Side-chain replacements in a minibinder for an EfeO-type cupredoxin-like protein

The target is an EfeO-type cupredoxin-like domain-containing protein from Alphaproteobacteria.

Target sequence: MRHLLIPMALALAAPAAAQDWRMAPEYDVLLSTWNIAPEEIRLKAGTPVRLRIVNNSNRGLSFSAESFFKDAQLRRRDGDLVKGGTIDVPALSTRTVVLVPKAGTYKVRGGNFVHRLLGMNGKIIVE

Starting binder, 64 residues: QPPNRLRIYTFRVRLDGRDIELRLPVLAPDNRASILRALDSYLLDNFPPDQREEIRRKVREQLQ

Folding the sequences together gives this model.
Amino acid sequence: MRHLLIPMALALAAPAAAQDWRMAPEYDVLLSTWNIAPEEIRLKAGTPVRLRIVNNSNRGLSFSAESFFKDAQLRRRDGDLVKGGTIDVPALSTRTVVLVPKAGTYKVRGGNFVHRLLGMNGKIIVE
Amino acid sequence: QPPNRLRIYTFRVRLDGRDIELRLPVLAPDNRASILRALDSYLLDNFPPDQREEIRRKVREQLQ
Repeated sequence: MRHLLIPMALALAAPAAAQDWRMAPEYDVLLSTWNIAPEEIRLKAGTPVRLRIVNNSNRGLSFSAESFFKDAQLRRRDGDLVKGGTIDVPALSTRTVVLVPKAGTYKVRGGNFVHRLLGMNGKIIVE
Repeated sequence: QPPNRLRIYTFRVRLDGRDIELRLPVLAPDNRASILRALDSYLLDNFPPDQREEIRRKVREQLQ
């Protein structure tokens, strides 16, 4: 009398990444006119993260990471916040995106038109 | 692992007859030095040069 009641495929029906949008840990990034903090953003590959991008200046700033956002799986409702690989963050405000990052090293650029020419830069390291 | 969150420090300063409130996000781990560095960046972004030193001095006094 032997029962094959363990369809192992059914036990694996919920991918871990999809289940945890609400429980994604927060990661804070601070934009200022001259600087992105931390300068190295370290994330875990395949694990959902809630990126909070805070602008503490009195001008609008951008967070641009085209390859990073292209490779990541963004939460569907956050797609409108990322245009041309860029998140615009108004003065004294915060923008939040939830995503599953892909392994890699990515450049980040920030600032307005003038500051981009002056090299406000960072990187994202996903491992 | 390095912390990846911000804490908000609030300072109230009287400047030229008016009260201003400074809300400083500071990346953890935070101490007196990192708070003052965050203040310097905030002043550069948000205040004209002639007001920065007075505000900085008054915030330093509140940290004592």

Every structure and binding outcome here is a computed prediction, and none has been measured.

Q: The starting binder is the initial working design. Does it gain or lose predicted affinity with phenylalanine in place of Leu6, proline in place of Asp30 and phenylalanine in place of Tyr42? Leu6 lies against target Asp28, Leu30 and Val54, Tyr42 meets target Asn56, and binder Asp30 has no lasting contact.

A: It loses a great deal, and no reliable bound arrangement emerges. The three replacements arrive together, so none can be singled out.

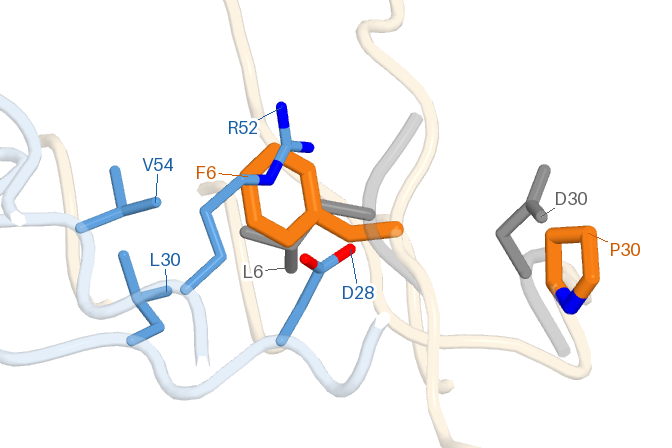
Phenylalanine in place of Leu6 and proline in place of Asp30, with old side chains gray, new ones orange, and target Asp28, Leu30, Arg52 and Val54 blue. Only one of the repeated predictions is pictured each time, with dashes for its possible hydrogen bonds; the discussion ignores those that don't recur across predictions.

Q: Binder Leu24, in the second strand, stays clear of the target. True or false: valine in its place leaves predicted binding about equal?

A: False; the candidate is predicted to bind worse. Val24 also stays clear. The backbone of binder Arg23 gains a hydrogen bond to target Asn56, but binder Tyr42 and Asn46 stop packing against target Asn56 and Asn58, respectively. The shorter side chain may shift the binder's own packing.

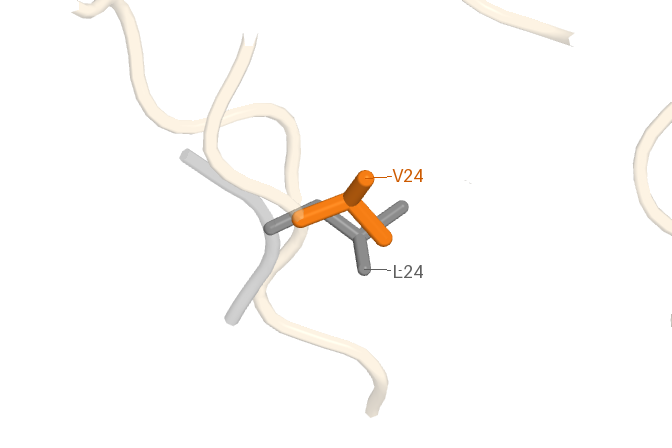
Valine in place of Leu24, with no target residue near enough to draw.

Q: Is it likely to harm binding to put valine in place of Leu6, lysine in place of Arg23 and asparagine in place of Asp45? Leu6 covers target Leu30 and Val54, Arg23 grazes target Asn56, and Asp45, in the first helix, hydrogen-bonds to target Thr33.

A: Yes, the predicted harm is large, and the binder cannot be placed with confidence. Shorter reach at position 6 or lost charge at position 45 could contribute.

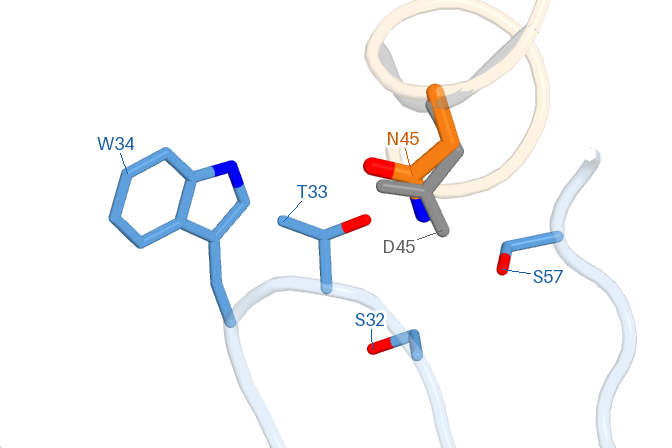
Asparagine in place of Asp45, overlaid on the working design's pose beside target Ser32, Thr33, Trp34 and Ser57.

Q: Does affinity rise or fall with tyrosine in place of Leu6, threonine in place of Pro25 and alanine in place of Leu44? Leu6 and Pro25 both touch target Leu30, Pro25 also meets target Asn56, and Leu44 rests on target Trp34.

A: Predicted affinity falls steeply, leaving no dependable model of the complex. Disturbing three nonpolar contacts at once may be more than this interface tolerates.

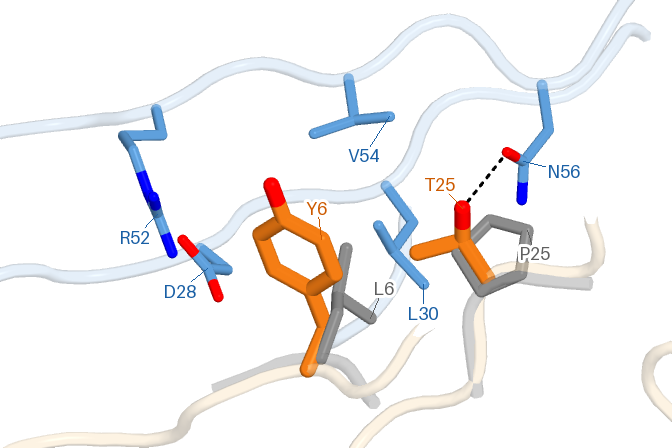
Tyrosine in place of Leu6 and threonine in place of Pro25, near target Asp28, Leu30, Arg52, Val54 and Asn56.

Q: Binder Asn4 touches target Tyr27 and pairs backbones with target Asp28, Leu27 meets target Pro38, and Asn46 hydrogen-bonds to the target backbone at Asn56 and Asn58. True or false: binding holds steady with phenylalanine in place of Asn4, valine in place of Leu27 and tyrosine in place of Asn46?

A: False; modelled binding is weaker. Phe4 adds contacts with target Pro38 and Ile41, and Val27 with target Ala37. However, Tyr46 only skims the surface, and binder Asp45 loses its bond to the backbone of target Thr33. The missing hydrogen bonds plausibly outweigh the added packing.

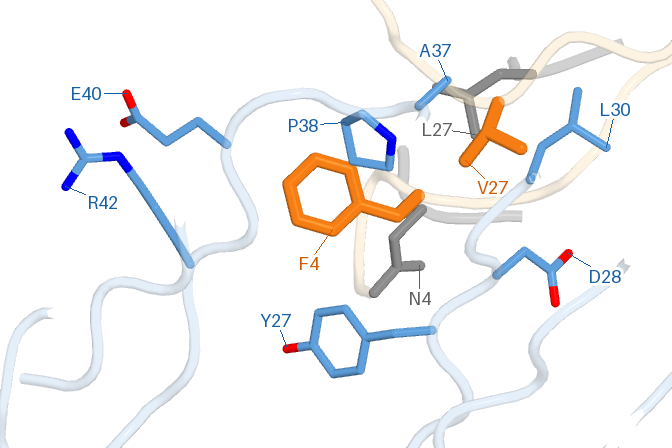
Phenylalanine in place of Asn4 and valine in place of Leu27, near target Tyr27, Asp28, Leu30, Ala37 and Pro38.

Q: Is asparagine in place of Arg23 likely to hurt? This second-strand arginine only brushes target Asn56.

A: Yes, binding is predicted to weaken, and the candidate's position on the target becomes uncertain. So faint an original contact does not explain the loss.

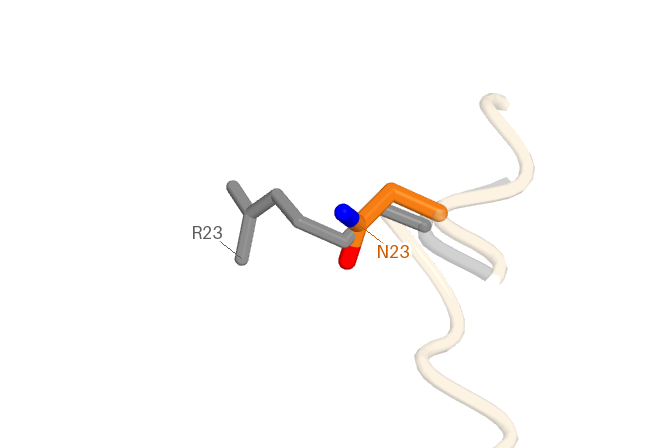
Asparagine in place of Arg23, overlaid on the working design's pose, with no target residue in drawing range.

Q: Does tyrosine in place of Leu6, on its own, gain or lose affinity? This first-strand leucine sits against target Asp28, Leu30 and Val54, and its backbone hydrogen-bonds to that aspartate.

A: It loses predicted affinity. Tyr6 keeps those contacts and reaches target Arg52, while binder Arg23 and Asn46 gain hydrogen bonds to the target. More contacts need not mean a better fit: the nonpolar patch may suit leucine's shape better than a broad ring with a polar tip.

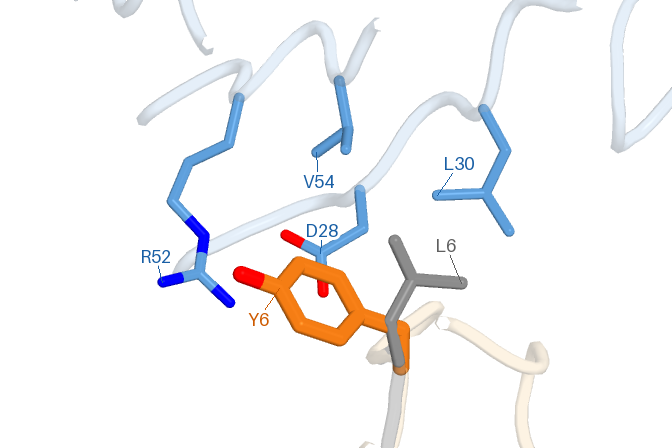
Tyrosine in place of Leu6, beside target Asp28, Leu30, Arg52 and Val54.

Q: True or false: lysine in place of Leu6, at that same patch of target Asp28, Leu30 and Val54, binds about as well as the working design?

A: False; it is predicted to bind far worse, with no convincing docked position. Although lysine could in principle pair with the aspartate, its charge is probably a poor match for the nonpolar leucine and valine alongside.

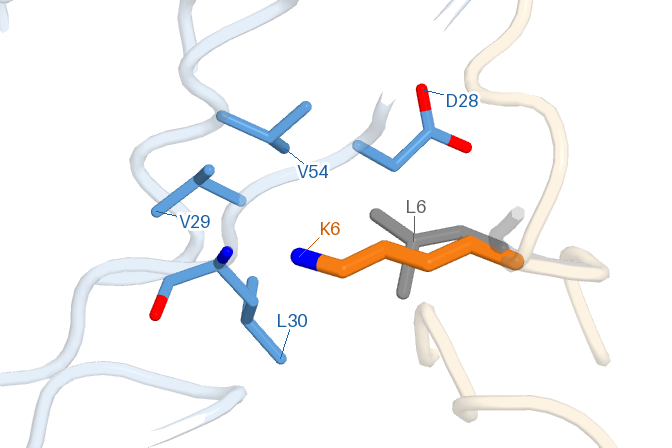
Lysine in place of Leu6, overlaid on the working design's pose near target Asp28, Val29, Leu30 and Val54.

Q: Is harm likely from tryptophan in place of Leu6, serine in place of Asp19 and aspartate in place of Asn31? Of these binder residues, only Leu6 consistently touches the target.

A: Yes, severe harm is predicted, and no trustworthy complex results. Tryptophan may be too bulky for leucine's site, in keeping with the tyrosine result, though the other replacements could also matter.

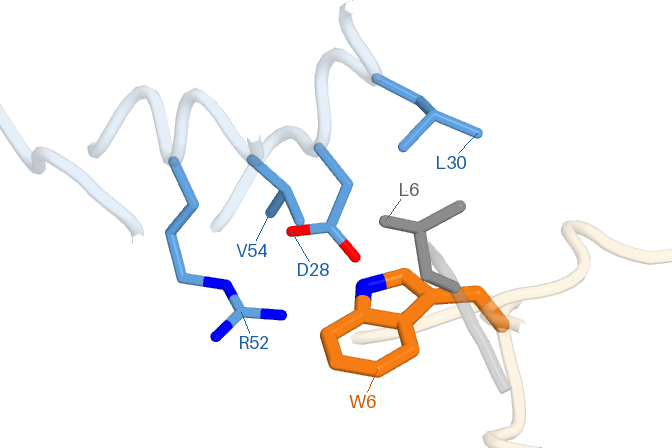
Tryptophan in place of Leu6, overlaid on the working design's pose near target Asp28, Leu30, Arg52 and Val54.

Q: Which way does affinity move with glutamate in place of Arg5, a binder loop residue in light contact with target Asp28?

A: Computed affinity goes down. Glu5 still grazes that aspartate, and the backbone of binder Arg23 gains a hydrogen bond to target Asn56. The likely cost is electrostatic, since a negative charge now sits near an acidic target residue.

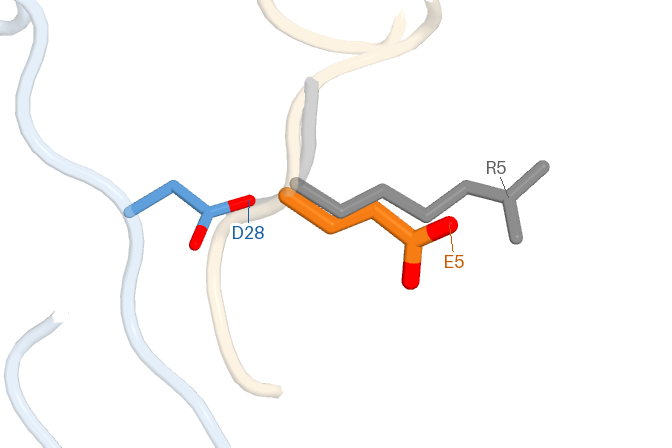
Glutamate in place of Arg5, next to target Asp28.

Q: Binder Asp45 hydrogen-bonds to both the backbone and side chain of target Thr33 and leans on target Ser57. True or false: alanine in its place makes little difference?

A: False; predicted binding is much weaker, and the bound arrangement is unresolved. Alanine's methyl group cannot accept hydrogen bonds, which suggests that the aspartate is an important polar anchor.

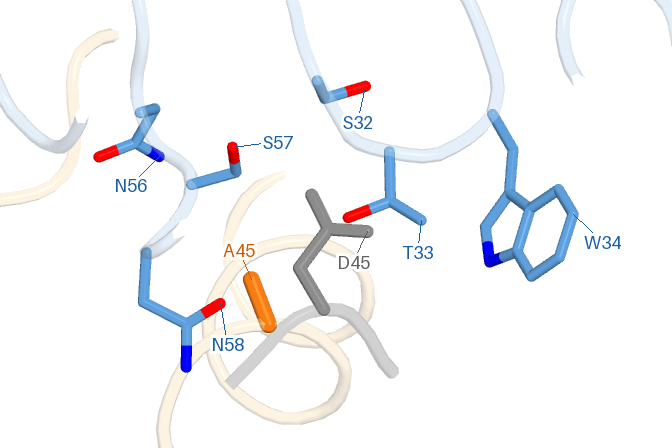
Alanine in place of Asp45, near target Ser32, Thr33, Trp34, Asn56, Ser57 and Asn58.

Q: Is histidine in place of Tyr42 likely to be harmful? The tyrosine, in the binder's first helix, rests against target Asn56.

A: Yes, the expected loss is large, with no reliable placement on the target. That modest contact hardly explains it, although the smaller, more polar ring might also support the binder's fold less well.

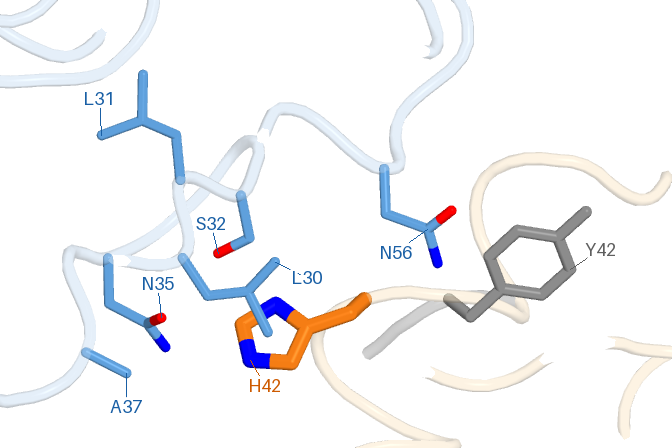
Histidine in place of Tyr42, near target Leu30, Leu31, Ser32, Asn35, Ala37 and Asn56.

Q: The working design is still the starting binder. Does it gain or lose affinity with valine in place of Leu24, lysine in place of Pro25 and phenylalanine in place of Leu27? Along this strand, Leu24 has no regular partner, Pro25 touches target Leu30 and Asn56, and Leu27 touches target Pro38.

A: It gains predicted affinity, and all three replacements enter the working design. Phe27 spreads across target Asp28, Leu30, Ala37 and Pro38, Lys25 lies along target Val54 and Asn56, and Val24 brushes that asparagine. The ring's wider coverage is a plausible reason, but its contribution is not isolated. Val24, unfavorable alone, is carried along with the others.

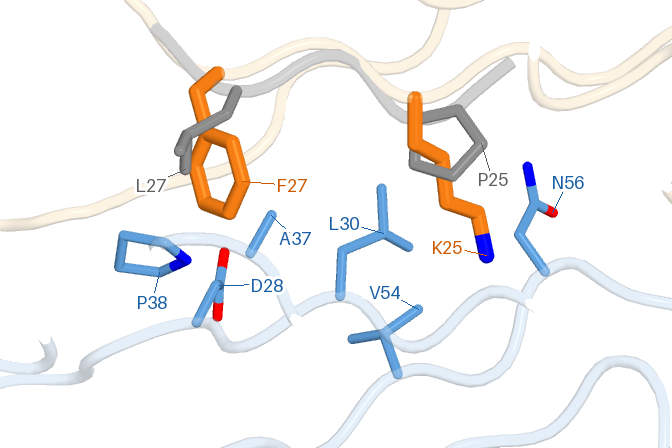
Phenylalanine in place of Leu27 and lysine in place of Pro25, with target Asp28, Leu30, Ala37, Pro38, Val54 and Asn56.

Q: Binder Asn4, in a loop, touches target Tyr27 and hydrogen-bonds to the backbone of target Asp28 through both its backbone and side chain. True or false: proline in its place binds about equally?

A: False; the candidate is predicted to bind better and becomes the working design. Pro4 gives up the side-chain bond, keeps the other contacts and adds target Pro38, while binder Arg5 settles against target Asp28. Proline may both supply nonpolar surface and stiffen the loop in a useful shape.

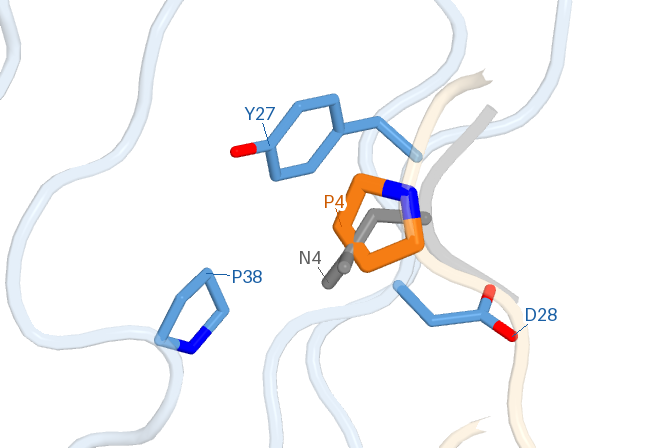
Proline in place of Asn4, beside target Tyr27, Asp28 and Pro38.

Q: Is serine in place of Asp50 likely to damage binding? This residue in the binder's second helix has no persistent target contact.

A: No, it is predicted to be roughly neutral, and the working design keeps Asp50. Ser50 is also off the interface, which probably explains the indifference.

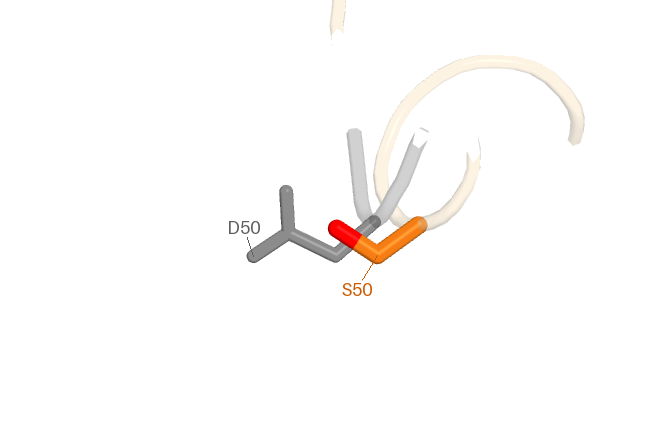
Serine in place of Asp50, with no target residue close enough to show.

Q: Is affinity gained or lost with glutamate in place of Arg7, a first-strand binder residue with no stable hold on the target?

A: Predicted affinity is lost, so Arg7 stays. Glu7 makes no lasting contact either, but binder Arg5 no longer packs against target Asp28. As at position 5, reversing the charge may make this stretch less compatible with the acidic target surface.

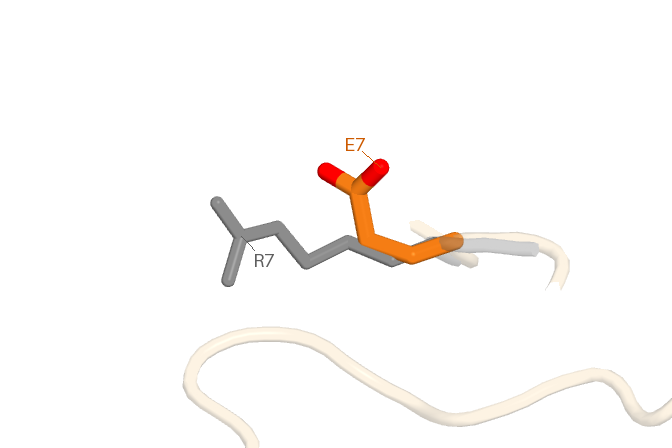
Glutamate in place of Arg7, with no target residue near enough to appear.

Q: Binder Ala28 sits in a loop and does not engage the target. True or false: valine in its place leaves binding about the same?

A: False; modelled binding improves, and Val28 joins the working design. It makes no consistent target contact, so direct packing does not explain the gain. Its branched side chain might steady the loop next to binder Phe27.

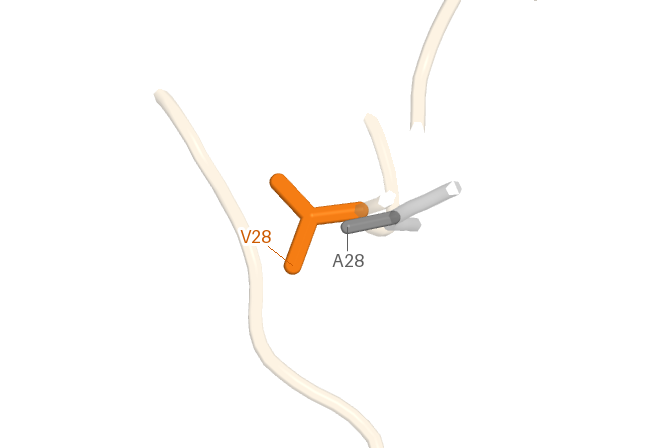
Valine in place of Ala28, with no target residue within drawing distance.

Q: Is serine in place of Phe27 likely to be harmful? In the working design, this ring lies over target Asp28, Leu30 and Ala37.

A: Yes, predicted binding drops sharply, and Phe27 is retained. The candidate has no well-defined bound position, probably because a small polar side chain cannot cover the largely nonpolar patch beneath the ring.

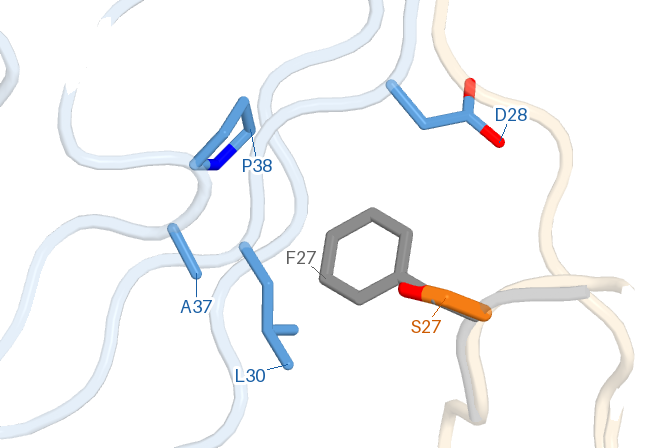
Serine in place of Phe27, overlaid on the working design's pose near target Asp28, Leu30, Ala37 and Pro38.

The best design overall carries Pro4, Val24, Lys25, Phe27 and Val28. It is predicted to bind far better than the starting binder, with a confidently modelled interface.

Final sequence: QPPPRLRIYTFRVRLDGRDIELRVKVFVPDNRASILRALDSYLLDNFPPDQREEIRRKVREQLQ

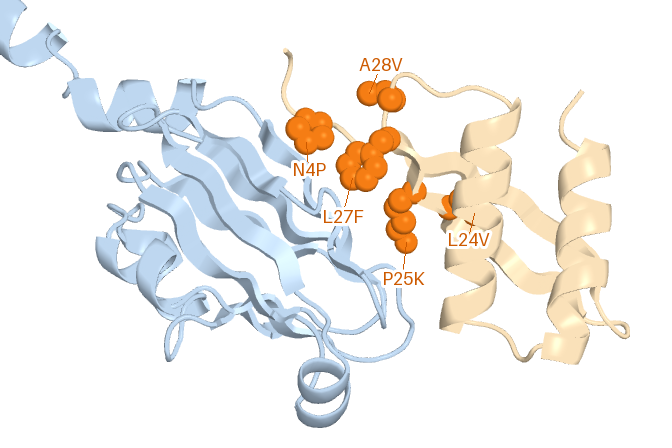
The whole final complex, with the target pale blue, the binder pale orange and side chains that differ from the start as orange spheres.

The predictions favor a binder that covers target Leu30 and its neighbors with well-fitted nonpolar side chains. Leucine is preferred at binder position 6, where tyrosine and lysine each do worse alone. An aromatic ring suits position 27, while binder Lys25 ends up against target Leu30 and Val54, presumably using its hydrocarbon stem. Proline at position 4 meets target Tyr27 and Pro38, and the backbones of binder Pro4 and Leu6 hydrogen-bond to target Asp28.

Around that patch, the predictions favor specific polar partners. Binder Arg5 forms salt bridges with target Glu26 and Asp28, despite lying near the like charge of target Arg52. Binder Asp45 hydrogen-bonds to target Thr33, and binder Asn46 to the target backbone at Asn56 and Asn58, although Asn46 is never tested alone.

The replacements to avoid, by these predictions, are glutamate at binder position 5 or 7, lysine or a bulky ring at 6, serine at 27 and alanine at 45. Binder Arg23 and Tyr42 are also worth keeping, since residues with little direct contact can still affect modelled binding.